Substitutions in an antibody Fv directed at a Campylobacterota nucleotidyl transferase domain protein

The target was a polymerase nucleotidyl transferase domain-containing protein from Campylobacterota, possibly a single domain of it: MTKEFIINYLSEHKDEFSQKFGITKLGLFGSYVRDEAKNSSDVDILIELENNLTNIHEKKLEFKKTLEDFFHLNVDIAREKYLKPLSKQEILKEVEFV

The starting Fv, with VH and VL each numbered sequentially, was: VH: QVQLVQSGAEVKKPGSSVKVSCKASGGTFSNPIDSWVRQAPGQGLEWMGGILITLGMTNYAQKFQGRVTITADESTSTAYMELSSLRSEDTAVYYCARQRRSDSPHSNRPALFLAIWGQGTTVTVSS VL: QSALTQPASVSASPGQSITISCTGTSSDVGDLDDVSWYQQHPGKAPKLLIFDVSKRASGVSHRFSGSKSGNTASLTISGLQAEDEADYYCASVGPPSRWVFGTGTKVTVL

Modelled complex:
């Protein structure tokens, strides 16, 4: 599993993610982006959502499960809106948006 | 209960293609992933690839990359596997199988398994 | 290329217990954290027996049990019966959802 593999899949299917889950912005961060990933490393994904999206918790959970079932790795979904200031700064320095 | 029903047996000439269908019935399942597994006469099980039906996301075994194409029609709950440039060694029974997950409080990632299998489709390649 | 290694055959008399090993390497087959086991009778599709190393699928007899130690998973069939005569496969999945099957074990009763 490589950064390029994940980025290519996210980029190729960005429109489907938008339609199914209301995702307007999508990026990879964390150990995969830094080339520090190990066999069990989490896939860390940063998202933005449509304004006034309903059932956000359910859609976010379903998106997480969908990617976990496909990648067979733990997937952590973060929303930029809810990042603490120090974490947001560090994540935005490294994130690769698709 | 979900059932997977595959298309019927096929006899093909070398160099042609075959397209096998796998229709799911009897249930609702969000984010279904189907795998394709083949078994040559007297041989073991060999994974060919899989598809996440609702998003069309695919992954192929390296051995079949470039010859296999897996597609899906979400509206009919049907997945398709097409194998091109057929050779005699492609003679096998082709299975579709529905992947399921099990969550555990002791693991961050799901346990995956092939829970439901189609009846198999025999493809014979001979001149 | 990569497969999980199983013994080609195992045989025992009715009422005995057998154990089928499934051994992988760390490079190509994952770490066997979620190994699953499948039973296949002649001419039939495979059937799920065990998932997540040791959990039995619905309707599977308690005579079937699974375990793991290191890079080796094991299926144990206790109280062997004639209907247990079949081929048995382990499977593991690596990221991304790349399935690897074992080489298969023919179980013969008697």
């Amino acid at each position: 599993m490589t950064k390029e593999f994940i980025i290519n899949y996210l980029s190729e299917h960005k429109d489907e993610f938008s339609q199914k889950f209301g995702i307007t912005k999508l990026g990879l961060f964390g150990s995969y982006v830094r080339d520090e990933a190990k066999n069990s490393s989490d896939v860390d994904i940063l998202i933005e959502l449509e304004n006034n999206l309903t059932n956000i918790h359910e859609k976010k959970l379903e998106f997480k499960k969908t990617l976990e079932d496909f990648f067979h790795l733990n997937v952590d979904i973060a929303r930029e809106k809810y990042l603490k200031p120090l974490s947001k700064q560090e994540i935005l320095k490294e994130v690769e948006f698709v | 209960q979900v059932q997977l029903v595959q298309s019927g047996a096929e006899v093909k000439k070398p160099g042609s293609s075959v397209k096998v269908s796998c229709k799911a019935s009897g249930g609702t399942f969000s984010n279904p992933i189907d795998s394709w597994v083949r078994q040559a006469p007297g041989q073991g099980l060999e994974w060919m690839g899989g598809i996440l039906i609702t998003l069309g996301m695919t992954n192929y075994a390296q051995k079949f990359q470039g010859r296999v194409t897996i597609t899906a029609d979400e509206s009919t709950s049907t997945a398709y596997m097409e194998l091109s440039s057929l050779r005699s060694e492609d003679t096998a029974v082709y299975y579709c199988a529905r992947q399921r997950r099990s969550d555990s409080p002791h693991s961050n990632r799901p346990a995956l398994f092939l829970a439901i299998w189609g009846q198999g489709t025999t493809v014979t390649v001979s001149s | 290329q990569s497969a999980l290694t199983q013994p080609a055959s195992v045989s025992a008399s009715p009422g005995q217990s057998i154990t089928i090993s499934c051994t992988g390497t760390s490079s190509d087959v994952g770490d066997l954290d979620d190994v699953s086991w499948y039973q296949q009778h002649p001419g039939k599709a495979p059937k799920l027996l065990i998932f997540d190393v040791s959990k039995r699928a619905s309707g599977v007899s308690h005579r079937f049990s699974g375990s793991k130690s290191g890079n080796t998973a094991s299926l144990t069939i206790s109280g062997l019966q004639a209907e247990d005569e079949a081929d048995y496969y382990c499977a593991s999945v690596g990221p991304p959802s790349r399935w690897v099957f074992g080489t298969g074990t023919k179980v013969t009763v008697l």

All structures and binding outcomes described here were computed, not measured.

The starting design served as the template for VL S97H. This CDR-L3 serine formed hydrogen bonds to the backbone of target D69 and F70. With histidine, the predicted hold on the target loosened. The Fv adopted a different pose, with VL H97 against target K84, P85, L86 and S87 and bonded to the L86 backbone. The ring probably could not fit where the small hydroxyl had approached the main chain.

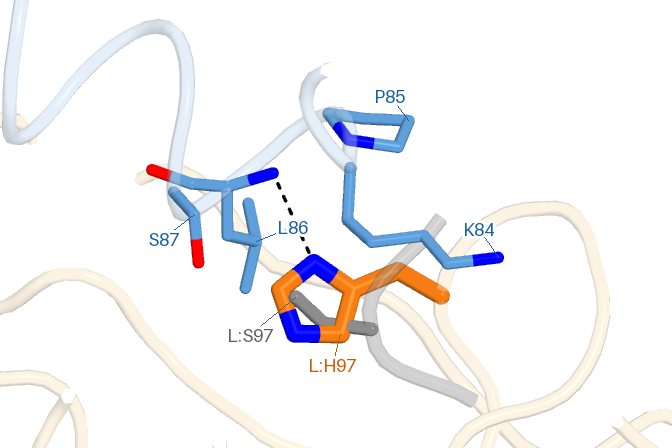
VL S97H beside target K84, P85, L86 and S87, with the old binder laid onto the new pose, the old side chain gray, the new one orange and target residues blue. Each close-up shows one of several predicted models, with close polar atoms joined by dashes; the text counts only contacts that most of the models share.

VL G94A added a methyl group to a CDR-L3 glycine that only grazed target H72. It was classed as neutral for predicted affinity. The alanine made no lasting target contact, and VL D34 exchanged its hydrogen bond to H72 for simple packing. The methyl apparently had little to engage.

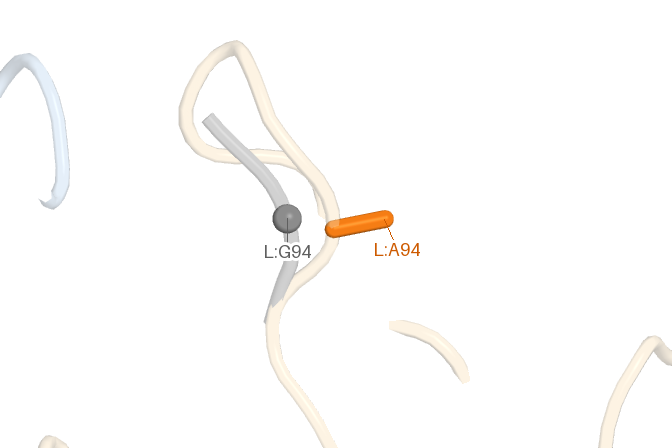
VL G94A, with no target residue close enough to be drawn.

VH N108G removed a CDR-H3 side chain that rested against target N74. The prediction called for much weaker binding. Glycine scarcely reached N74, the pose shifted, and distant contacts were lost, from VH N31 to target T66 and from VH L55 to target H13 and E16. A side chain here may have steadied the loop and with it the whole Fv.

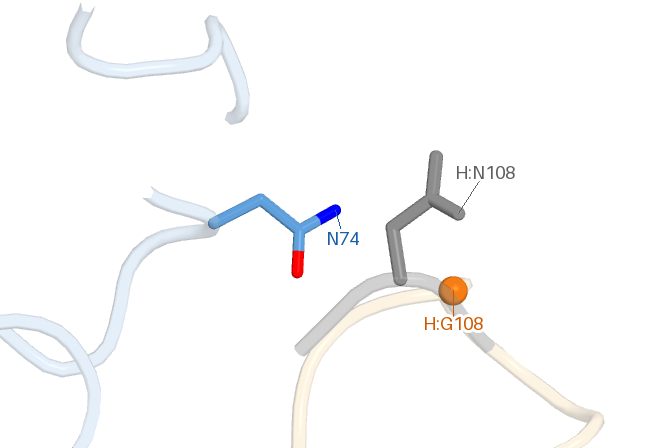
VH N108G near target N74.

The next variant combined VH N59K and VL V93I. The CDR-H2 asparagine lay just within reach of target F5, Y9 and F70, while the CDR-L3 valine touched target H72 and bonded to it through its backbone. The modelled hold loosened greatly, and no reliable pose emerged. A charge beside an aromatic patch could have been costly, but this variant could not separate the two substitutions.

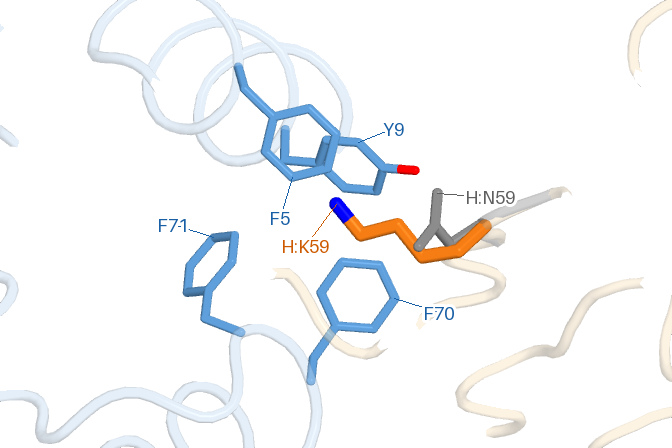
VH N59K near target F5, Y9, F70 and F71, with the variant laid onto the earlier design's pose.

VH N31R was paired with VH I53P. The CDR-H1 asparagine formed hydrogen bonds to target E62 and T66, whereas the CDR-H2 isoleucine had no persistent target contact. The pair was scored as strongly reducing predicted affinity, and the Fv could not be placed with confidence. Arginine may have been too long for the site, or proline may have distorted CDR-H2.

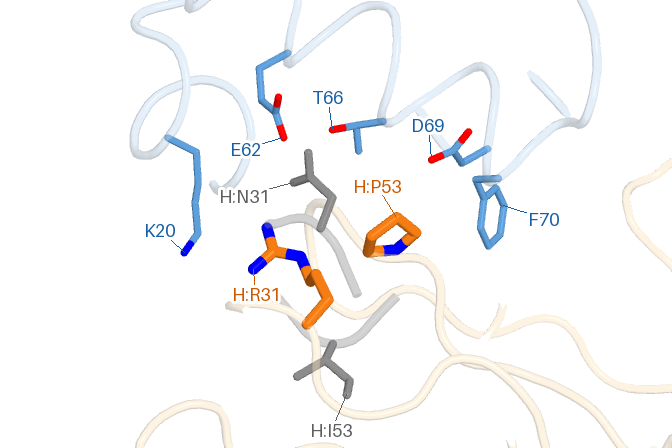
VH N31R and I53P near target K20, E62, T66, D69 and F70, with the variant laid onto the earlier design's pose.

VH L55T altered a CDR-H2 leucine that lay against E16, F17 and K20 on a target helix and made a backbone hydrogen bond to target H13. Binding was predicted to fall. Threonine kept only the E16 contact, and the bonds from VH N31 to target E62 and from VH R109 to target H72 disappeared, as did the contact of VL P96 with target F71. The shorter, more polar side chain probably covered too little of the helix.

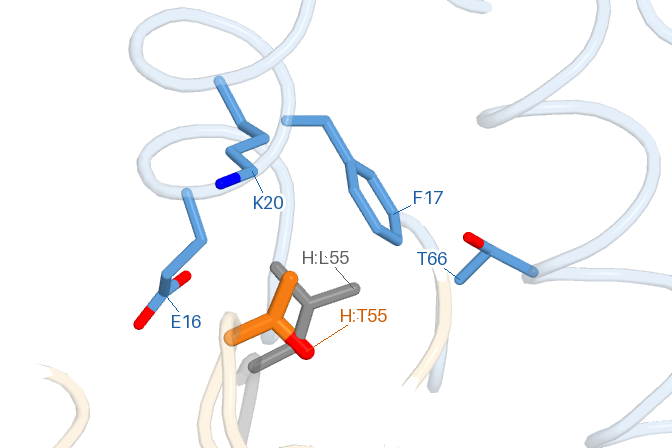
VH L55T with target E16, F17, K20 and T66.

VH N59Y placed an aromatic ring where asparagine had brushed target F5, Y9 and F70. The computed grip on the target became far weaker. Tyrosine did settle against F5 and F70, but VH N31 lost its packing with target T66, and VH N108 with target N74. Since lysine had also appeared here in a much weaker prediction, the space may have been too tight for a large residue.

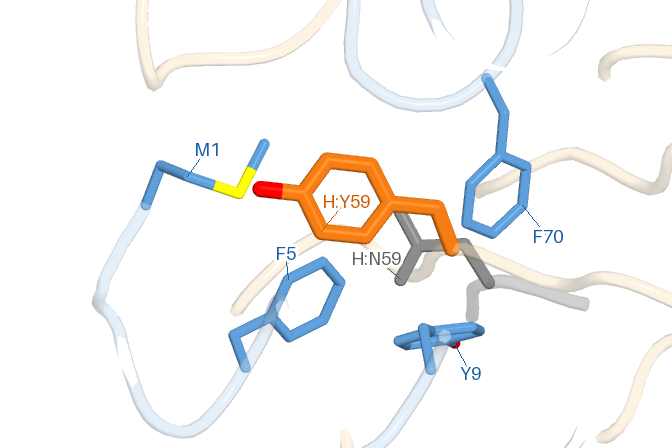
VH N59Y with target M1, F5, Y9 and F70.

VH L55N replaced the leucine lying across target E16, F17 and K20 with an amide of similar size. It ranked as sharply affinity-reducing in the prediction and gave no dependable pose. Taken with threonine, this suggested that the phenyl ring of F17 and the aliphatic stems of its charged neighbors needed a nonpolar partner.

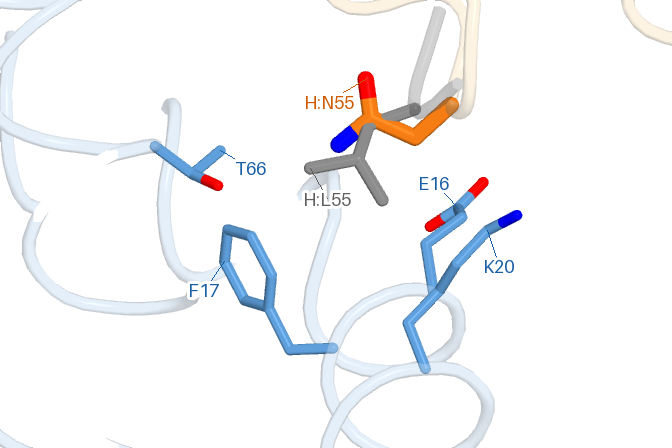
VH L55N near target E16, F17, K20 and T66, with the variant laid onto the earlier design's pose.

VH M57L and VH R109Q were introduced together. The CDR-H2 methionine nestled among target Y9, H13, F17 and F70, and the CDR-H3 arginine lay along target H72 and L73, bonding to the H72 backbone. The predicted result was a large loss of binding, with the pose left uncertain. Branched leucine may have fitted the aromatic cluster less well than flexible methionine, or glutamine may have lacked arginine's reach.

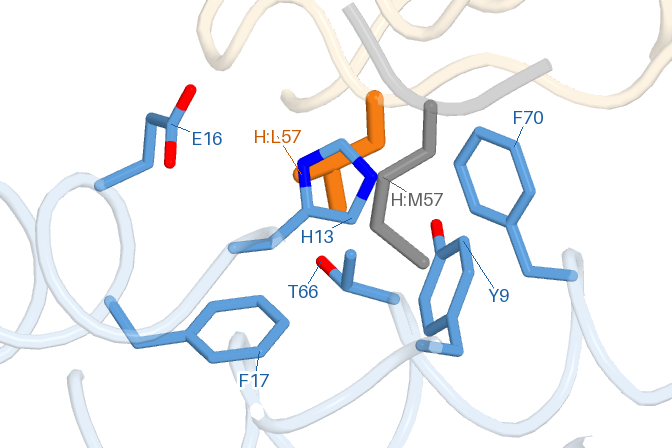
VH M57L with target Y9, H13, E16, F17, T66 and F70.

VH L112V shortened a CDR-H3 leucine in contact with target D69 and H72. The hold was predicted to slacken severely, and no credible arrangement of the complex was found. Valine is just as nonpolar in character but branches closer to the backbone, so leucine's length and shape probably mattered where the target helix gave way to a loop.

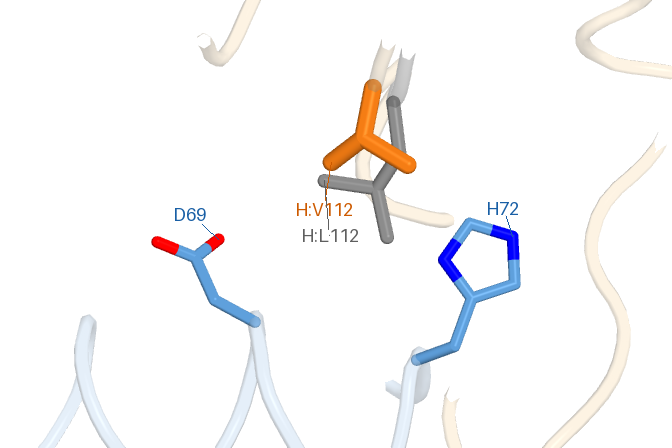
VH L112V with target D69 and H72.

Another variant joined VH N31S to VH L55V. The asparagine bonded to target E62 and T66, and the leucine covered target E16, F17 and K20. The combination was classed as lowering predicted affinity. Serine retained T66 but lost E62. Valine touched target H13, E16 and F17 but lost K20, while VH N59 gained contact with target F70. Each shorter side chain gave up a partner, and either could have contributed.

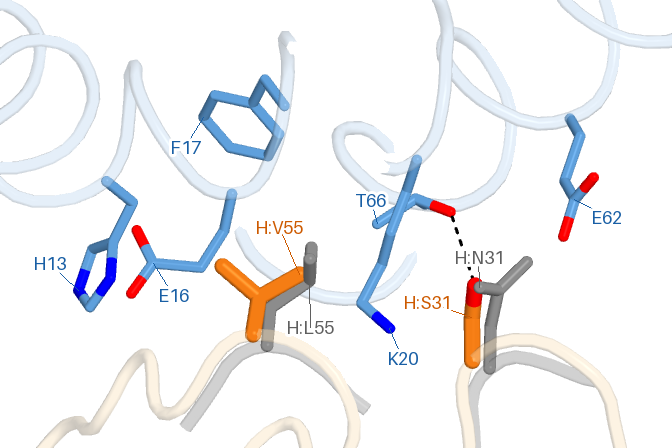
VH L55V and N31S with target H13, E16, F17, K20, E62 and T66.

VH G56N was combined with VH L112Q. The CDR-H2 glycine made only glancing contact with target H13, and the leucine sat against target D69 and H72. The calculation pointed to far poorer binding and yielded no trustworthy pose. A polar replacement for leucine was a plausible cause, given how sensitive that position had been to valine, although a side chain at VH 56 might also have crowded H13.

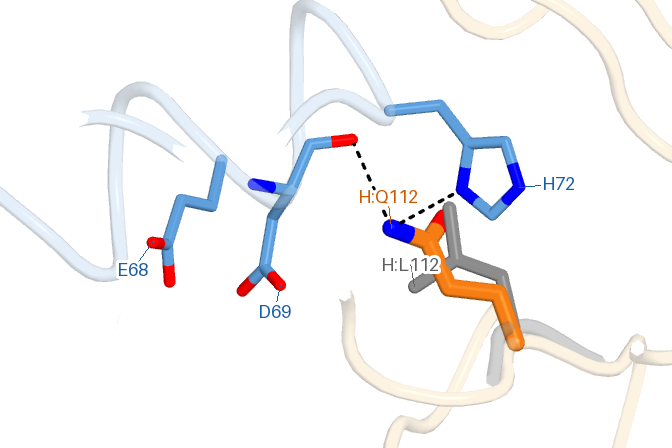
VH L112Q with target E68, D69 and H72.

VH L55F substituted a phenyl ring for the leucine against target E16, F17 and K20. The predicted hold tightened, and this variant became the template. Phenylalanine kept those contacts and the backbone bond to target H13, and extended to target F21 and T66. VH I33 gained contact with target F70 and VH T54 with target K20, although VH R109 lost its bond to target H72. A larger nonpolar surface apparently filled a site that threonine, asparagine and valine could not.

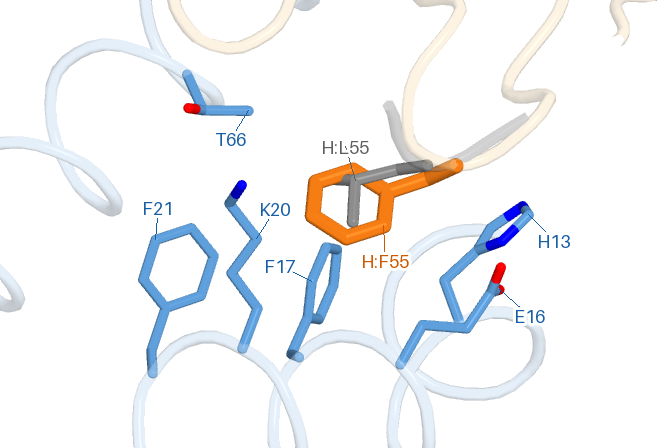
VH L55F with target H13, E16, F17, K20, F21 and T66.

On this template, VL P95I replaced a CDR-L3 proline that touched target L73. Predicted affinity was essentially unaffected, and the substitution was not retained. Isoleucine reached target M1 as well as L73, and the VL G94 backbone bonded to target H72. VH N59 gained contact with target F70 as VH I33 lost it. The contacts seemed to have been rearranged without net benefit.

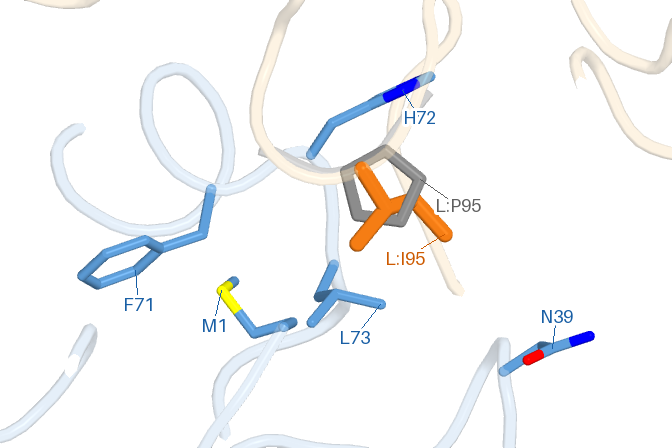
VL P95I with target M1, N39, F71, H72 and L73.

VH I33Y was tested with the reversion VH F55L. The CDR-H1 isoleucine contacted target D69 and F70, and the phenylalanine spanned target E16, F17, K20, F21 and T66. Weaker binding was predicted. Tyrosine kept only F70, leucine lost T66, and VH T54 parted from target K20, which formed a salt bridge with VH E74. Undoing the phenylalanine probably explained some of the decline, leaving the tyrosine's own effect unresolved.

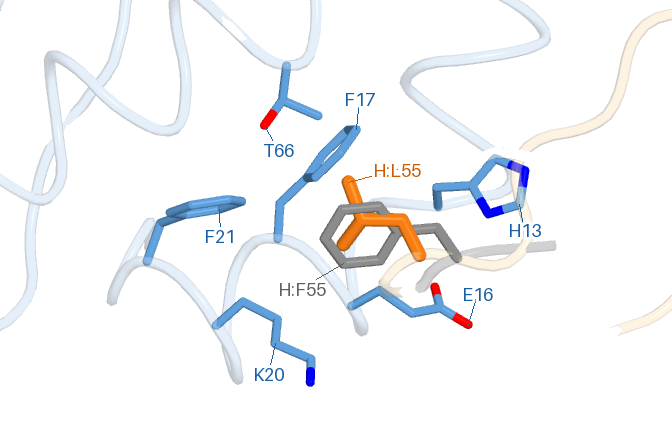
VH F55L with target H13, E16, F17, K20, F21 and T66.

VL V93I was then made alone, lengthening the valine that touched target H72 and bonded to it through its backbone. The modelled hold grew firmer, and the variant became the template. Isoleucine stayed against H72 without that bond. VH R109 regained its bond to the H72 backbone and reached target N74, VL S97 bonded to the backbone of target F71 in place of D69, and VL P95 left target L73. The extra carbon may have seated this target loop better. The result also cast suspicion on VH N59K in the earlier pairing, although the template had differed.

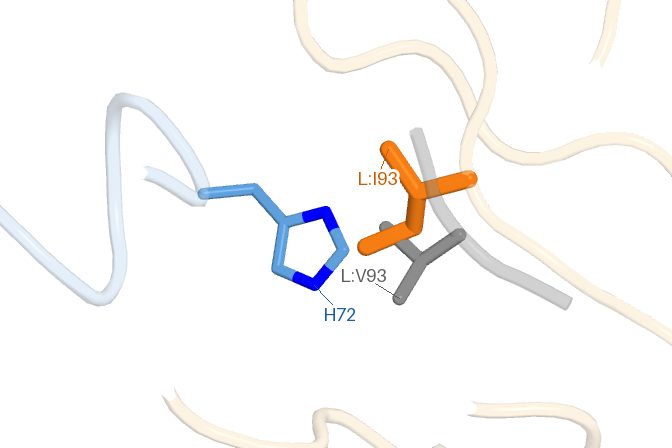
VL V93I with target H72.

VH R100L and VH N108K were made together in CDR-H3. The arginine had no sustained target contact, while the asparagine touched target N74 and, in this template, formed a hydrogen bond to target D42. The pair was rated affinity-enhancing in the prediction, and both were retained. Leucine likewise stayed clear of the target, whereas lysine kept N74 and formed a salt bridge with D42. That charge pairing was a plausible source of the gain, but an indirect effect of leucine on the loop could not be excluded.

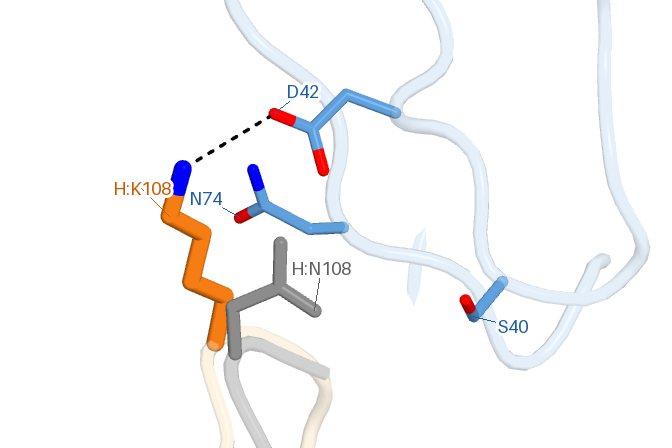
VH N108K with target S40, D42 and N74.

The best design overall carried VH L55F, R100L and N108K together with VL V93I. It was predicted to bind far better than the starting Fv, with a confidently modelled interface. Its sequence was: VH: QVQLVQSGAEVKKPGSSVKVSCKASGGTFSNPIDSWVRQAPGQGLEWMGGILITFGMTNYAQKFQGRVTITADESTSTAYMELSSLRSEDTAVYYCARQLRSDSPHSKRPALFLAIWGQGTTVTVSS VL: QSALTQPASVSASPGQSITISCTGTSSDVGDLDDVSWYQQHPGKAPKLLIFDVSKRASGVSHRFSGSKSGNTASLTISGLQAEDEADYYCASIGPPSRWVFGTGTKVTVL

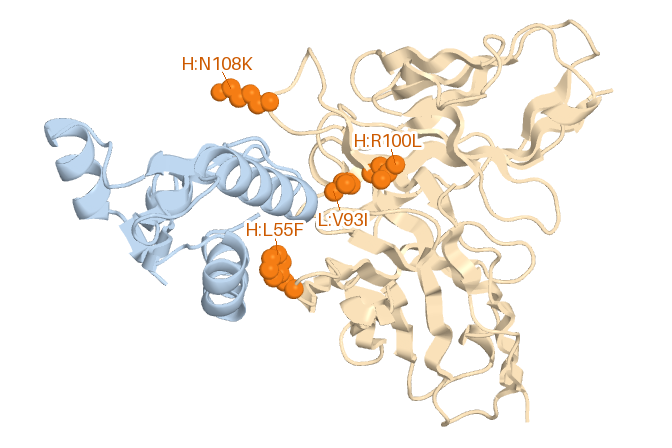
The whole final complex, with the target pale blue, the binder pale orange and the side chains that differ from the start as orange spheres.

The predictions favored nonpolar cover for the target's helical face. VH 55 did best with a large aromatic side chain reaching target F17 and F21, beside methionine at VH 57 among target Y9, H13, F17 and F70. Around target H72, they favored leucine at VH 112 and isoleucine at VL 93, with a small serine at VL 97 bonding to the nearby backbone. Polar partners completed the interface: VH N31 with target E62 and T66, VH R101 with the acidic target E68 and D69, VH R109 with the H72 backbone, and VH K108 with target D42. The preferences at VH 31, 57 and 109, and for lysine at VH 108, rested on paired substitutions, and VH 101 was never varied.

The predictions disfavored small or polar residues at VH 55, bulk at VH 59 and VL 97, a shorter side chain at VH 112 and glycine at VH 108. VL 94 and 95 tolerated the substitutions tried. New local contacts appeared to help only when the rest of the interface stayed seated.